# An antibody meets a Ferrovum transcriptional regulator

The antibody covers a largely helical surface of this Ferrovum transcriptional regulator, where hydrophobic side chains lie beside polar and charged ones. All structures and binding effects here come from computation; none is measured in a laboratory.

Target: MKPILLAYLRTLSVSQKDELAHACNTSIGYIRKACSKGQLLSPERCVLIEQISQGVVTRKDLRPDDWHLIWPEKKQDWSMPLTQGSTN

Starting antibody: VH: EVQLVESGGGLVQPGGSLRLSCAASGFTLSSYTMNWVRQAPGKGLEWVANINVVTGRAYYVDSVRGRFTISRDNAKNSLYLQMNSLRAEDTAVYYCARGYIDGDGSVTRLFAYWGQGTLVTVSS VL: DIQMTQSPSTLSASVGDRVTITCRASQSIYYFLAWYQQKPRKAPKLLIYKTSYLISGVPSRFSGSGSGTEFTLTISSLQPDDFATYYCQQGFAAPVTFGGGTKVEIK

Predicted structure:
Amino acid sequence: MKPILLAYLRTLSVSQKDELAHACNTSIGYIRKACSKGQLLSPERCVLIEQISQGVVTRKDLRPDDWHLIWPEKKQDWSMPLTQGSTN
Amino acid sequence: EVQLVESGGGLVQPGGSLRLSCAASGFTLSSYTMNWVRQAPGKGLEWVANINVVTGRAYYVDSVRGRFTISRDNAKNSLYLQMNSLRAEDTAVYYCARGYIDGDGSVTRLFAYWGQGTLVTVSS
Amino acid sequence: DIQMTQSPSTLSASVGDRVTITCRASQSIYYFLAWYQQKPRKAPKLLIYKTSYLISGVPSRFSGSGSGTEFTLTISSLQPDDFATYYCQQGFAAPVTFGGGTKVEIK
Repeated sequence: MKPILLAYLRTLSVSQKDELAHACNTSIGYIRKACSKGQLLSPERCVLIEQISQGVVTRKDLRPDDWHLIWPEKKQDWSMPLTQGSTN
Repeated sequence: EVQLVESGGGLVQPGGSLRLSCAASGFTLSSYTMNWVRQAPGKGLEWVANINVVTGRAYYVDSVRGRFTISRDNAKNSLYLQMNSLRAEDTAVYYCARGYIDGDGSVTRLFAYWGQGTLVTVSS
Repeated sequence: DIQMTQSPSTLSASVGDRVTITCRASQSIYYFLAWYQQKPRKAPKLLIYKTSYLISGVPSRFSGSGSGTEFTLTISSLQPDDFATYYCQQGFAAPVTFGGGTKVEIK
């Protein structure tokens, strides 16, 4: 969890960090503290971080031990629909 | 089927303005991060702008910030790029492209669906 | 911004050849690299994401490898349909950036 989230945060401006934290209804300081103390972020925040980061940080990255219990539908992997006539 | 159709390209003088449109079908445009990507004739690809699906905020490459405005109209399922103060270096084919966020975070900042592109020529 | 340097810029090859294209990032992008194929007057087509994962329907002769700052696209046995321009793209940091392209031409 910690390495990729912290690496991603380093790519953001101060304004972008604040936007991410506000969208997650929290502060950047709380997110950093959770990383340093090994605390899990809530499932809702994990989904939001994944969406805002466009998958650079995934909910699996944030909750490696229990993502499959929270999101069992994601056990089905990972075929990306091709262009032209594909729907999601 | 997912389709993206760009329109609004053409010939314009330096300093002029142009508005590009991208009509989306086969999906709800507001559910995805939408992008503009351009390619100067005979050159490589350059990302231009997007609207983040979660925050609704617009982001721009530095060379167009303050001159271009990305927007969307959810009722018309369409994406727009308003281009002001155009310069010769803005000459390119402009593509509308959809990001992919369909539930699995291992697929990120990708352009899996593209329109056919619309040519913008900025010349005296 | 993360600069993507692609080499060679042009490559001449024959059907059946093994082709290797390289892409170098100005800083670590971990595994967040994609490869696109583009034919004249067409939009790019996504081939590979996350360095090595083939998009469904892409022929198995295409493969990707690398990590950090050094990445390769390999075509194990070039086919007539593979003559095109190839672009790498990093997706780790905004703005997303592309390599300058590699044109694969018939010898």

Numbering runs sequentially along each chain. Initially, light Y30, F32, F92 and A93 cover target I4, A7, T11 and V56. Heavy V54 rests on target Q51 and I52, while heavy CDR-H3 reaches Q54, K74 and W78. This design begins as the current lead, against which each step is compared.

## Heavy R98Q, G103E; light F32A, S56T

Q: Does this variant show enhanced predicted affinity?

A: No, diminished, and no reliable pose emerges. Only light F32 has substantial contacts to lose, against target I4 and V56, so its truncation is the natural suspect.

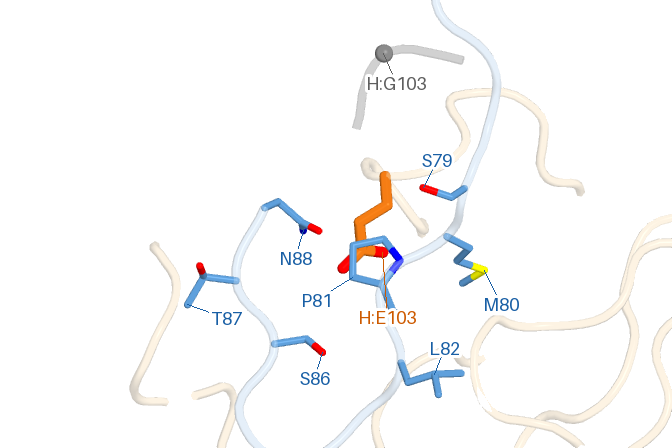
Heavy G103E near target P81 and L82, with the old side chain gray, the new orange and target residues blue. Throughout, dashed lines are the polar contacts of just the one model drawn; only those that persist from model to model count as bonds in the text.

## Heavy Y32F, D102E; light F32A

Q: Is modelled binding better after these changes?

A: It is worse, again without a dependable pose. Both heavy changes are conservative and make little contact beforehand. The shared F32A suggests that target I4 and V56 need more cover than alanine offers.

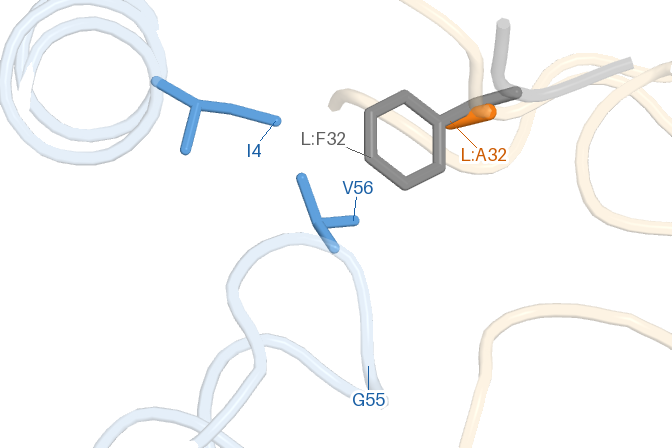
Light F32A beside target I4 and V56.

## Heavy T33A, Y113F

Q: What is the net effect on predicted binding?

A: Essentially none, so the current lead stays. Heavy 33 grazes target Q54 either way, and heavy 113 loses only faint contact with Q84 and S86. Neither hydroxyl seems important here.

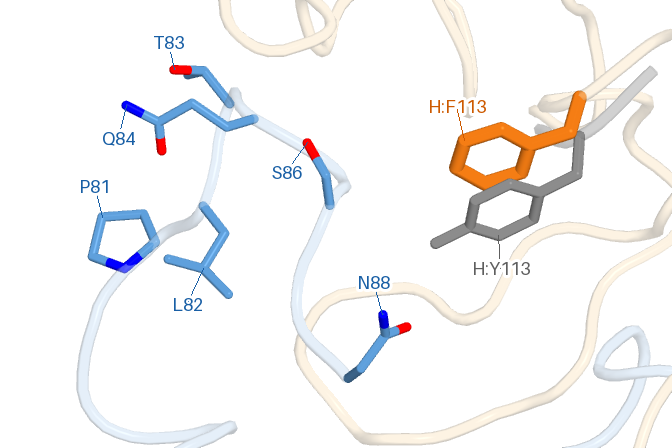
Heavy Y113F near target Q84 and S86.

## Heavy R57S, S106R

Q: Can this pair be regarded as beneficial for engaging the target?

A: Yes, greatly so in prediction, and it becomes the current lead. Heavy 57 surrenders its salt bridge with target E19. But where heavy S106 only brushes target T58, arginine packs against W78 and L82 and hydrogen-bonds to the backbone of D77, M80 and P81. Its reach plausibly outweighs the loss, though neither change is tested alone.

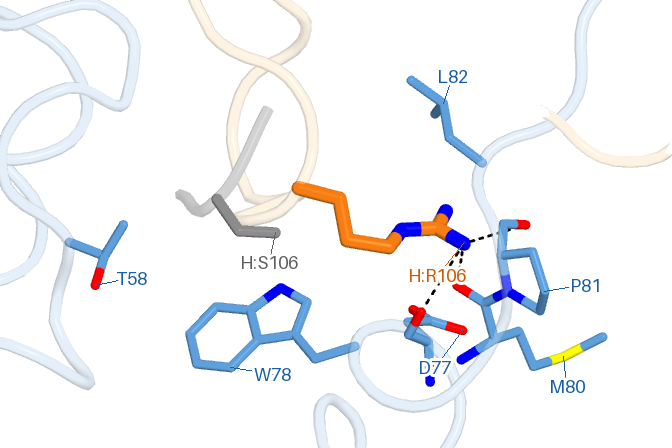
Heavy S106R among target D77, W78, M80, P81 and L82.

## Heavy R106K; light Y49H, F92H

Q: Is predicted affinity enhanced?

A: No, sharply diminished, with no trustworthy pose. Lysine keeps the charge but has fewer hydrogen-bond donors. The smaller, polar histidines replace light Y49, which holds target L82, and light F92, which covers A7, Y8, T11 and V56. Any could be responsible.

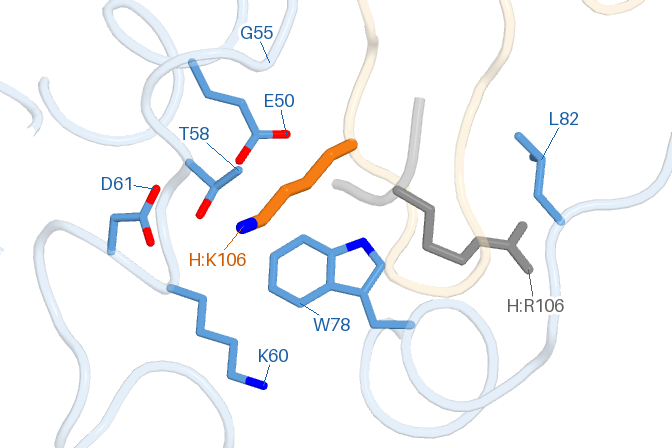
Heavy R106K near target E50, T58 and W78.

## Heavy N52Q; light F32Y, S56T, F92S

Q: Is computed binding better, or not?

A: It is far worse, and the pose is unresolved. Both light phenylalanines against target V56 change: one gains a hydroxyl, the other loses its ring. That may spoil the hydrophobic fit, although light S56, bonded to the target L82 backbone, changes too.

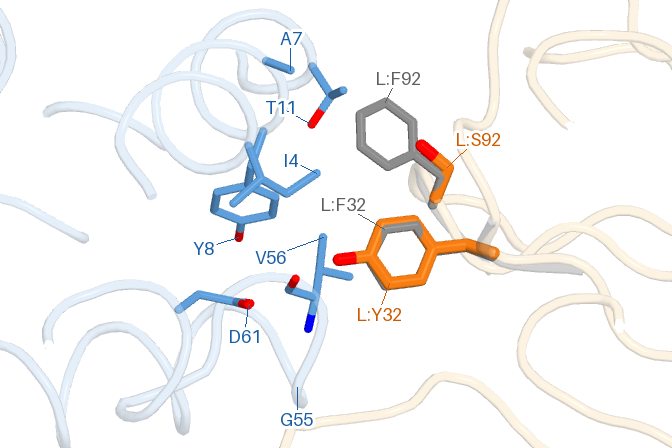
Light F92S and F32Y around target I4, A7, T11 and V56.

## Heavy G103P, A112G

Q: How does predicted binding shift overall?

A: A large net loss, without a credible pose. The heavy G103 backbone hydrogen-bonds to target K74, while heavy A112 hardly meets Q84. Proline restricts the backbone and lacks an amide hydrogen, which may not suit this loop arrangement.

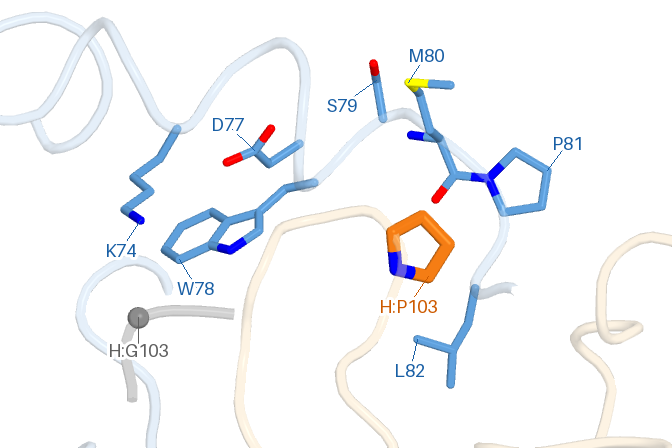
Heavy G103P near target K74, D77 and W78.

## Heavy T33N, N52L, D104G, V107P

Q: Do these changes benefit modelled engagement?

A: Yes, and all four enter the current lead. The pose shifts. Heavy P107 leaves valine's partner, target L82, for E50, Q51 and Q54. Heavy L52 now packs against Q54, and heavy G104 gains a backbone hydrogen bond to W78. Heavy R106 settles on target E50 and T58, while heavy 33 loses its bond to Q54. The glycine and proline may reshape the loop favorably, but credit belongs to the group.

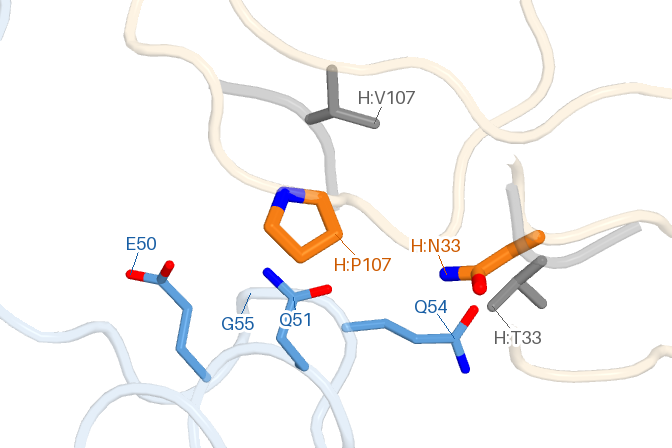
Heavy V107P and T33N near target E50, Q51 and Q54.

## Heavy G104A; light G91R, A93R

Q: Does predicted affinity rise?

A: No, it falls steeply, leaving no reliable pose. Light G91 and A93 sit by target V56 and T11, where arginines may be too bulky. Alanine could also disturb the heavy G104 bond to target W78.

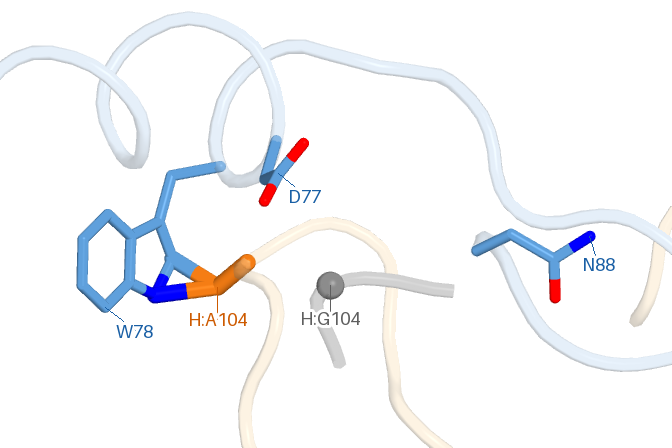
Heavy G104A near target D77 and W78.

## Heavy N33F, R109K

Q: Is binding expected to be better afterwards?

A: No, much worse. Heavy F33 gains packing on target Q54, but lysine loses arginine's contact with V56 and its hydrogen bond to the S53 backbone. Heavy L52 and V54 lose their packing too. Charge alone seems insufficient at 109, or the new ring crowds its neighbors.

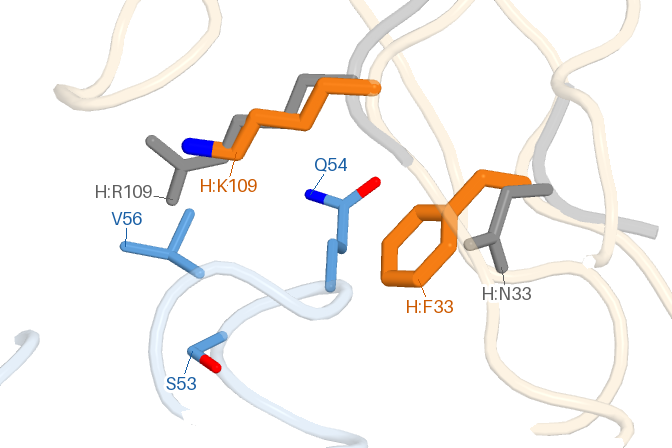
Heavy R109K and N33F beside target S53, Q54 and V56.

## Heavy G103P, A112G; light Y31S

Q: What net effect is computed here?

A: A net gain, and all three join the current lead. Heavy P103 packs on target L82, where glycine only skims D77; the other positions make no lasting contact. The same heavy pair fares badly in step 7. Since then the loop has changed and heavy 103 has lost its bond to target K74, perhaps making room for proline, though light Y31S may also contribute.

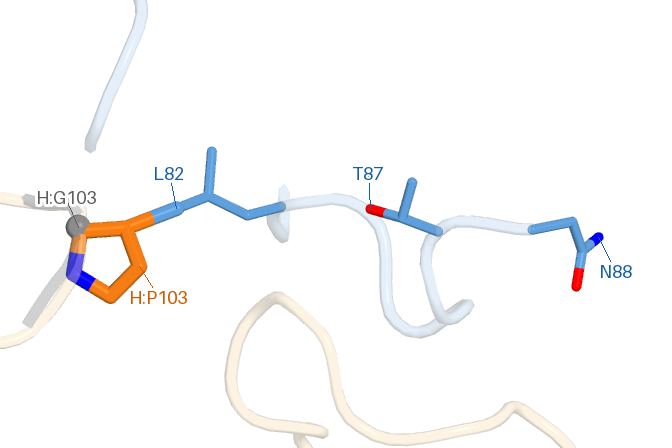
Heavy G103P beside target L82.

## Heavy G104V, G105R

Q: Is this pair beneficial in the model?

A: No, detrimental. Heavy R105 gains a salt bridge to target D77, but heavy 104 loses its bond to W78. As the pose moves, heavy P103 leaves target L82 and heavy R106 leaves E50 and T58. The new bridge apparently cannot repay those losses.

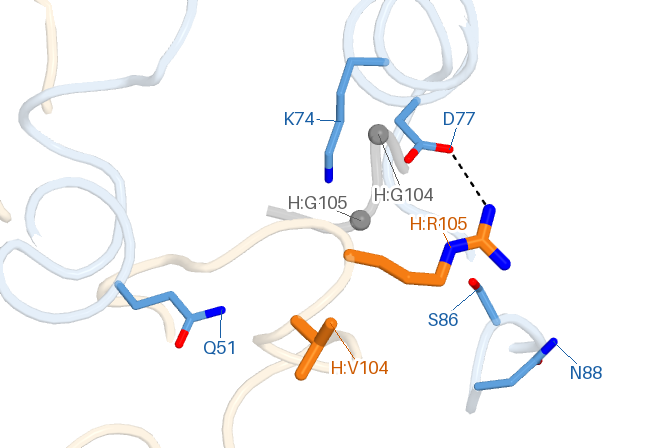
Heavy G104V and G105R near target K74 and D77.

## Heavy G105Y; light F92V

Q: Does this variant show greater predicted affinity?

A: No, far less. Heavy Y105 gains packing on target K74, but light V92 only grazes the patch around T11 and V56 that phenylalanine covers. Valine is hydrophobic yet probably too short. The pose also shifts, costing heavy R109 its bond to target S53.

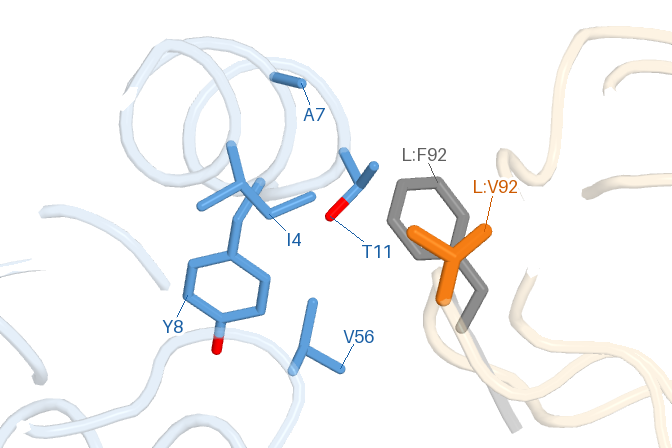
Light F92V facing target A7, T11 and V56.

## Heavy V53L, R106Y

Q: Is modelled binding better with these two?

A: About unchanged, so the current lead stays. Heavy 53 remains out of contact. Heavy Y106 keeps target E50 and T58, trading W78 for K60 and K74, and the heavy G104 bond switches from W78 to K74. Reach and packing may matter more than charge at 106 in this pose.

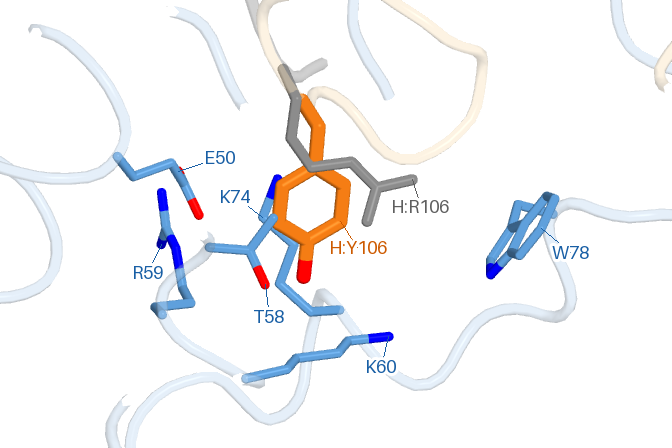
Heavy R106Y among target E50, T58, K60 and K74.

## Heavy L52N, G104R, P107L, R109F

Q: What do these changes add up to in predicted binding?

A: A large net loss. Heavy N52 and R104 find hydrogen bonds to target I52 and K74. However, heavy L107 loses proline's fit against target E50, Q51 and Q54, and heavy F109 cannot reproduce the side-chain bond to S53. The pose shifts, and heavy P103 and R106 lose packing, suggesting that the loop works as a unit.

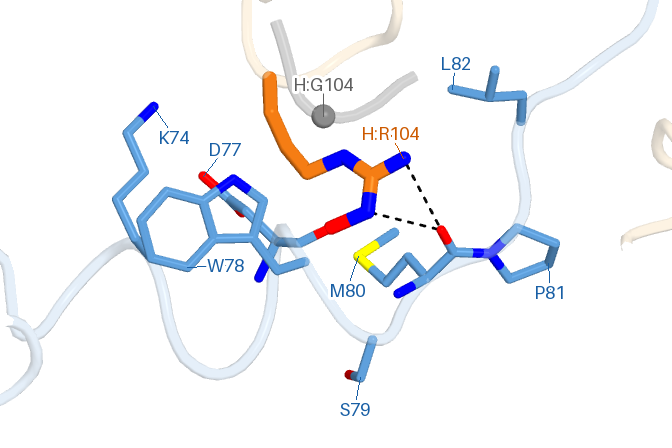
Heavy G104R near target K74, D77 and W78.

## Heavy N33Y, T108Q; light F92M

Q: Can these be counted as helping computed engagement?

A: No, they hurt it. Heavy Y33 gains hydrogen bonds to target Q51, and heavy 108 remains marginal. Light M92 trades target T11 for I4, and heavy R109 slips off V56. Flexible methionine may fit less well than a ring, but the contacts give no clear explanation.

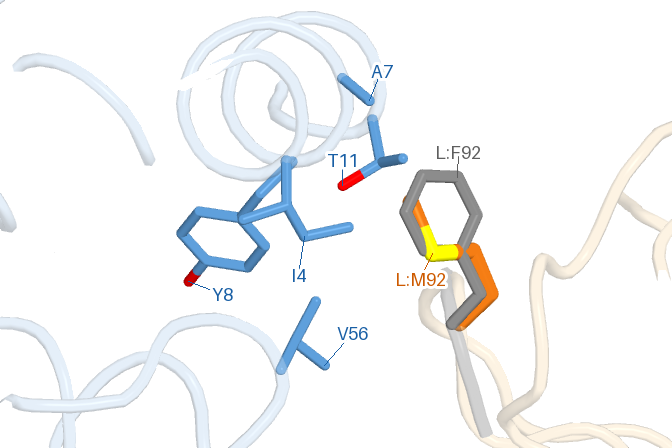
Light F92M near target I4, A7, T11 and V56.

## Heavy T108S, R109Y; light Y30F, F92S

Q: Is expected affinity enhanced?

A: No, greatly diminished, with no dependable pose. Light Y30F keeps a ring for target I4 and A7, and heavy T108 has little contact to lose. Likelier causes are heavy R109Y and light F92S, which replace side chains resting on target V56.

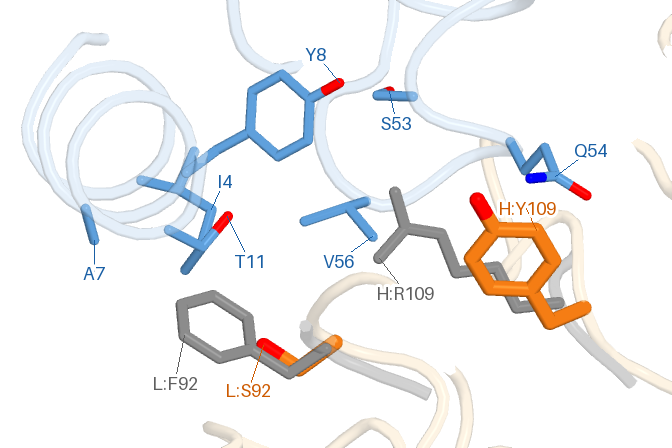
Light F92S and heavy R109Y around target T11, S53 and V56.

## Heavy P107A, R109Y; light Y53R, F92M

Q: Is predicted binding better, or not?

A: It is worse. Heavy Y109 keeps target Q54 and V56 but loses the S53 bond, heavy A107 gives up proline's packing, and light M92 again misses T11. Light 53 loses only a faint touch on target Q84. In the shifted pose, heavy D102 nears target E50, possibly adding repulsion.

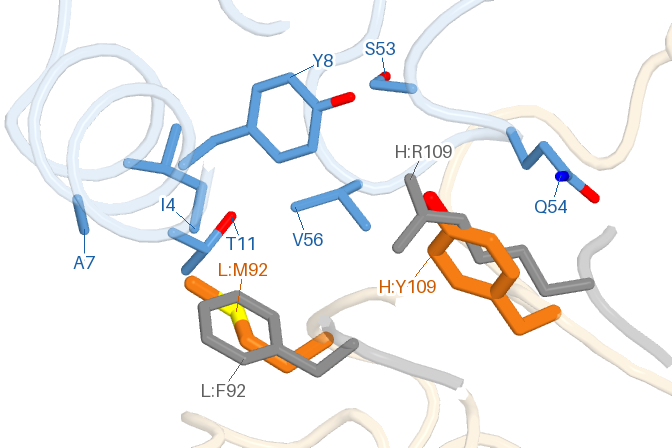
Light F92M and heavy R109Y near target A7, S53, Q54 and V56.

## What this target wants

The best design comes from step 11 and is predicted to bind far better than the start. It carries heavy T33N, N52L, R57S, G103P, D104G, S106R, V107P and A112G, plus light Y31S.

Final antibody: VH: EVQLVESGGGLVQPGGSLRLSCAASGFTLSSYNMNWVRQAPGKGLEWVANILVVTGSAYYVDSVRGRFTISRDNAKNSLYLQMNSLRAEDTAVYYCARGYIDPGGRPTRLFGYWGQGTLVTVSS VL: DIQMTQSPSTLSASVGDRVTITCRASQSIYSFLAWYQQKPRKAPKLLIYKTSYLISGVPSRFSGSGSGTEFTLTISSLQPDDFATYYCQQGFAAPVTFGGGTKVEIK

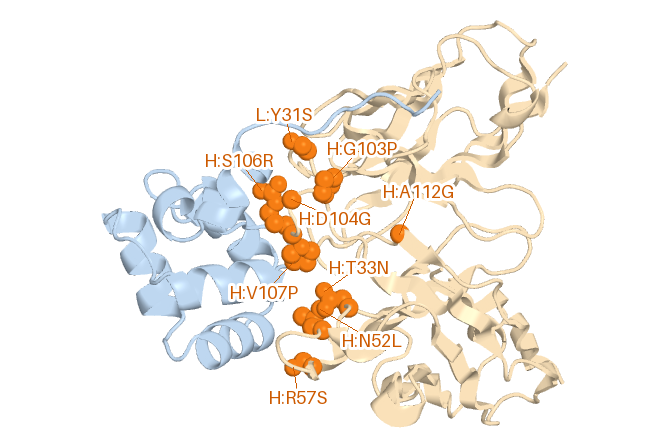
The final complex, with the target pale blue, the antibody pale orange and changed side chains as orange spheres.

The predictions favor aromatic cover over target I4, A7, T11 and V56, supplied by light Y30, F32 and F92, with small A93 alongside. Around target E50 to Q54, they favor compact hydrophobic packing from heavy L52, V54 and P107, plus heavy R109 bonding to the S53 backbone. Heavy 106 suits a large side chain, arginine or tyrosine, against target E50 and T58. Heavy G104 reaches target W78 through its backbone, and in this loop setting heavy P103 rests on L82.

The predictions discourage replacing light F32, light F92 or heavy R109, or enlarging the glycines at heavy 104 and 105. Because changes come in groups, these are recurring patterns rather than isolated effects. They also suggest avoiding a new salt bridge or hydrogen bond when it costs established packing.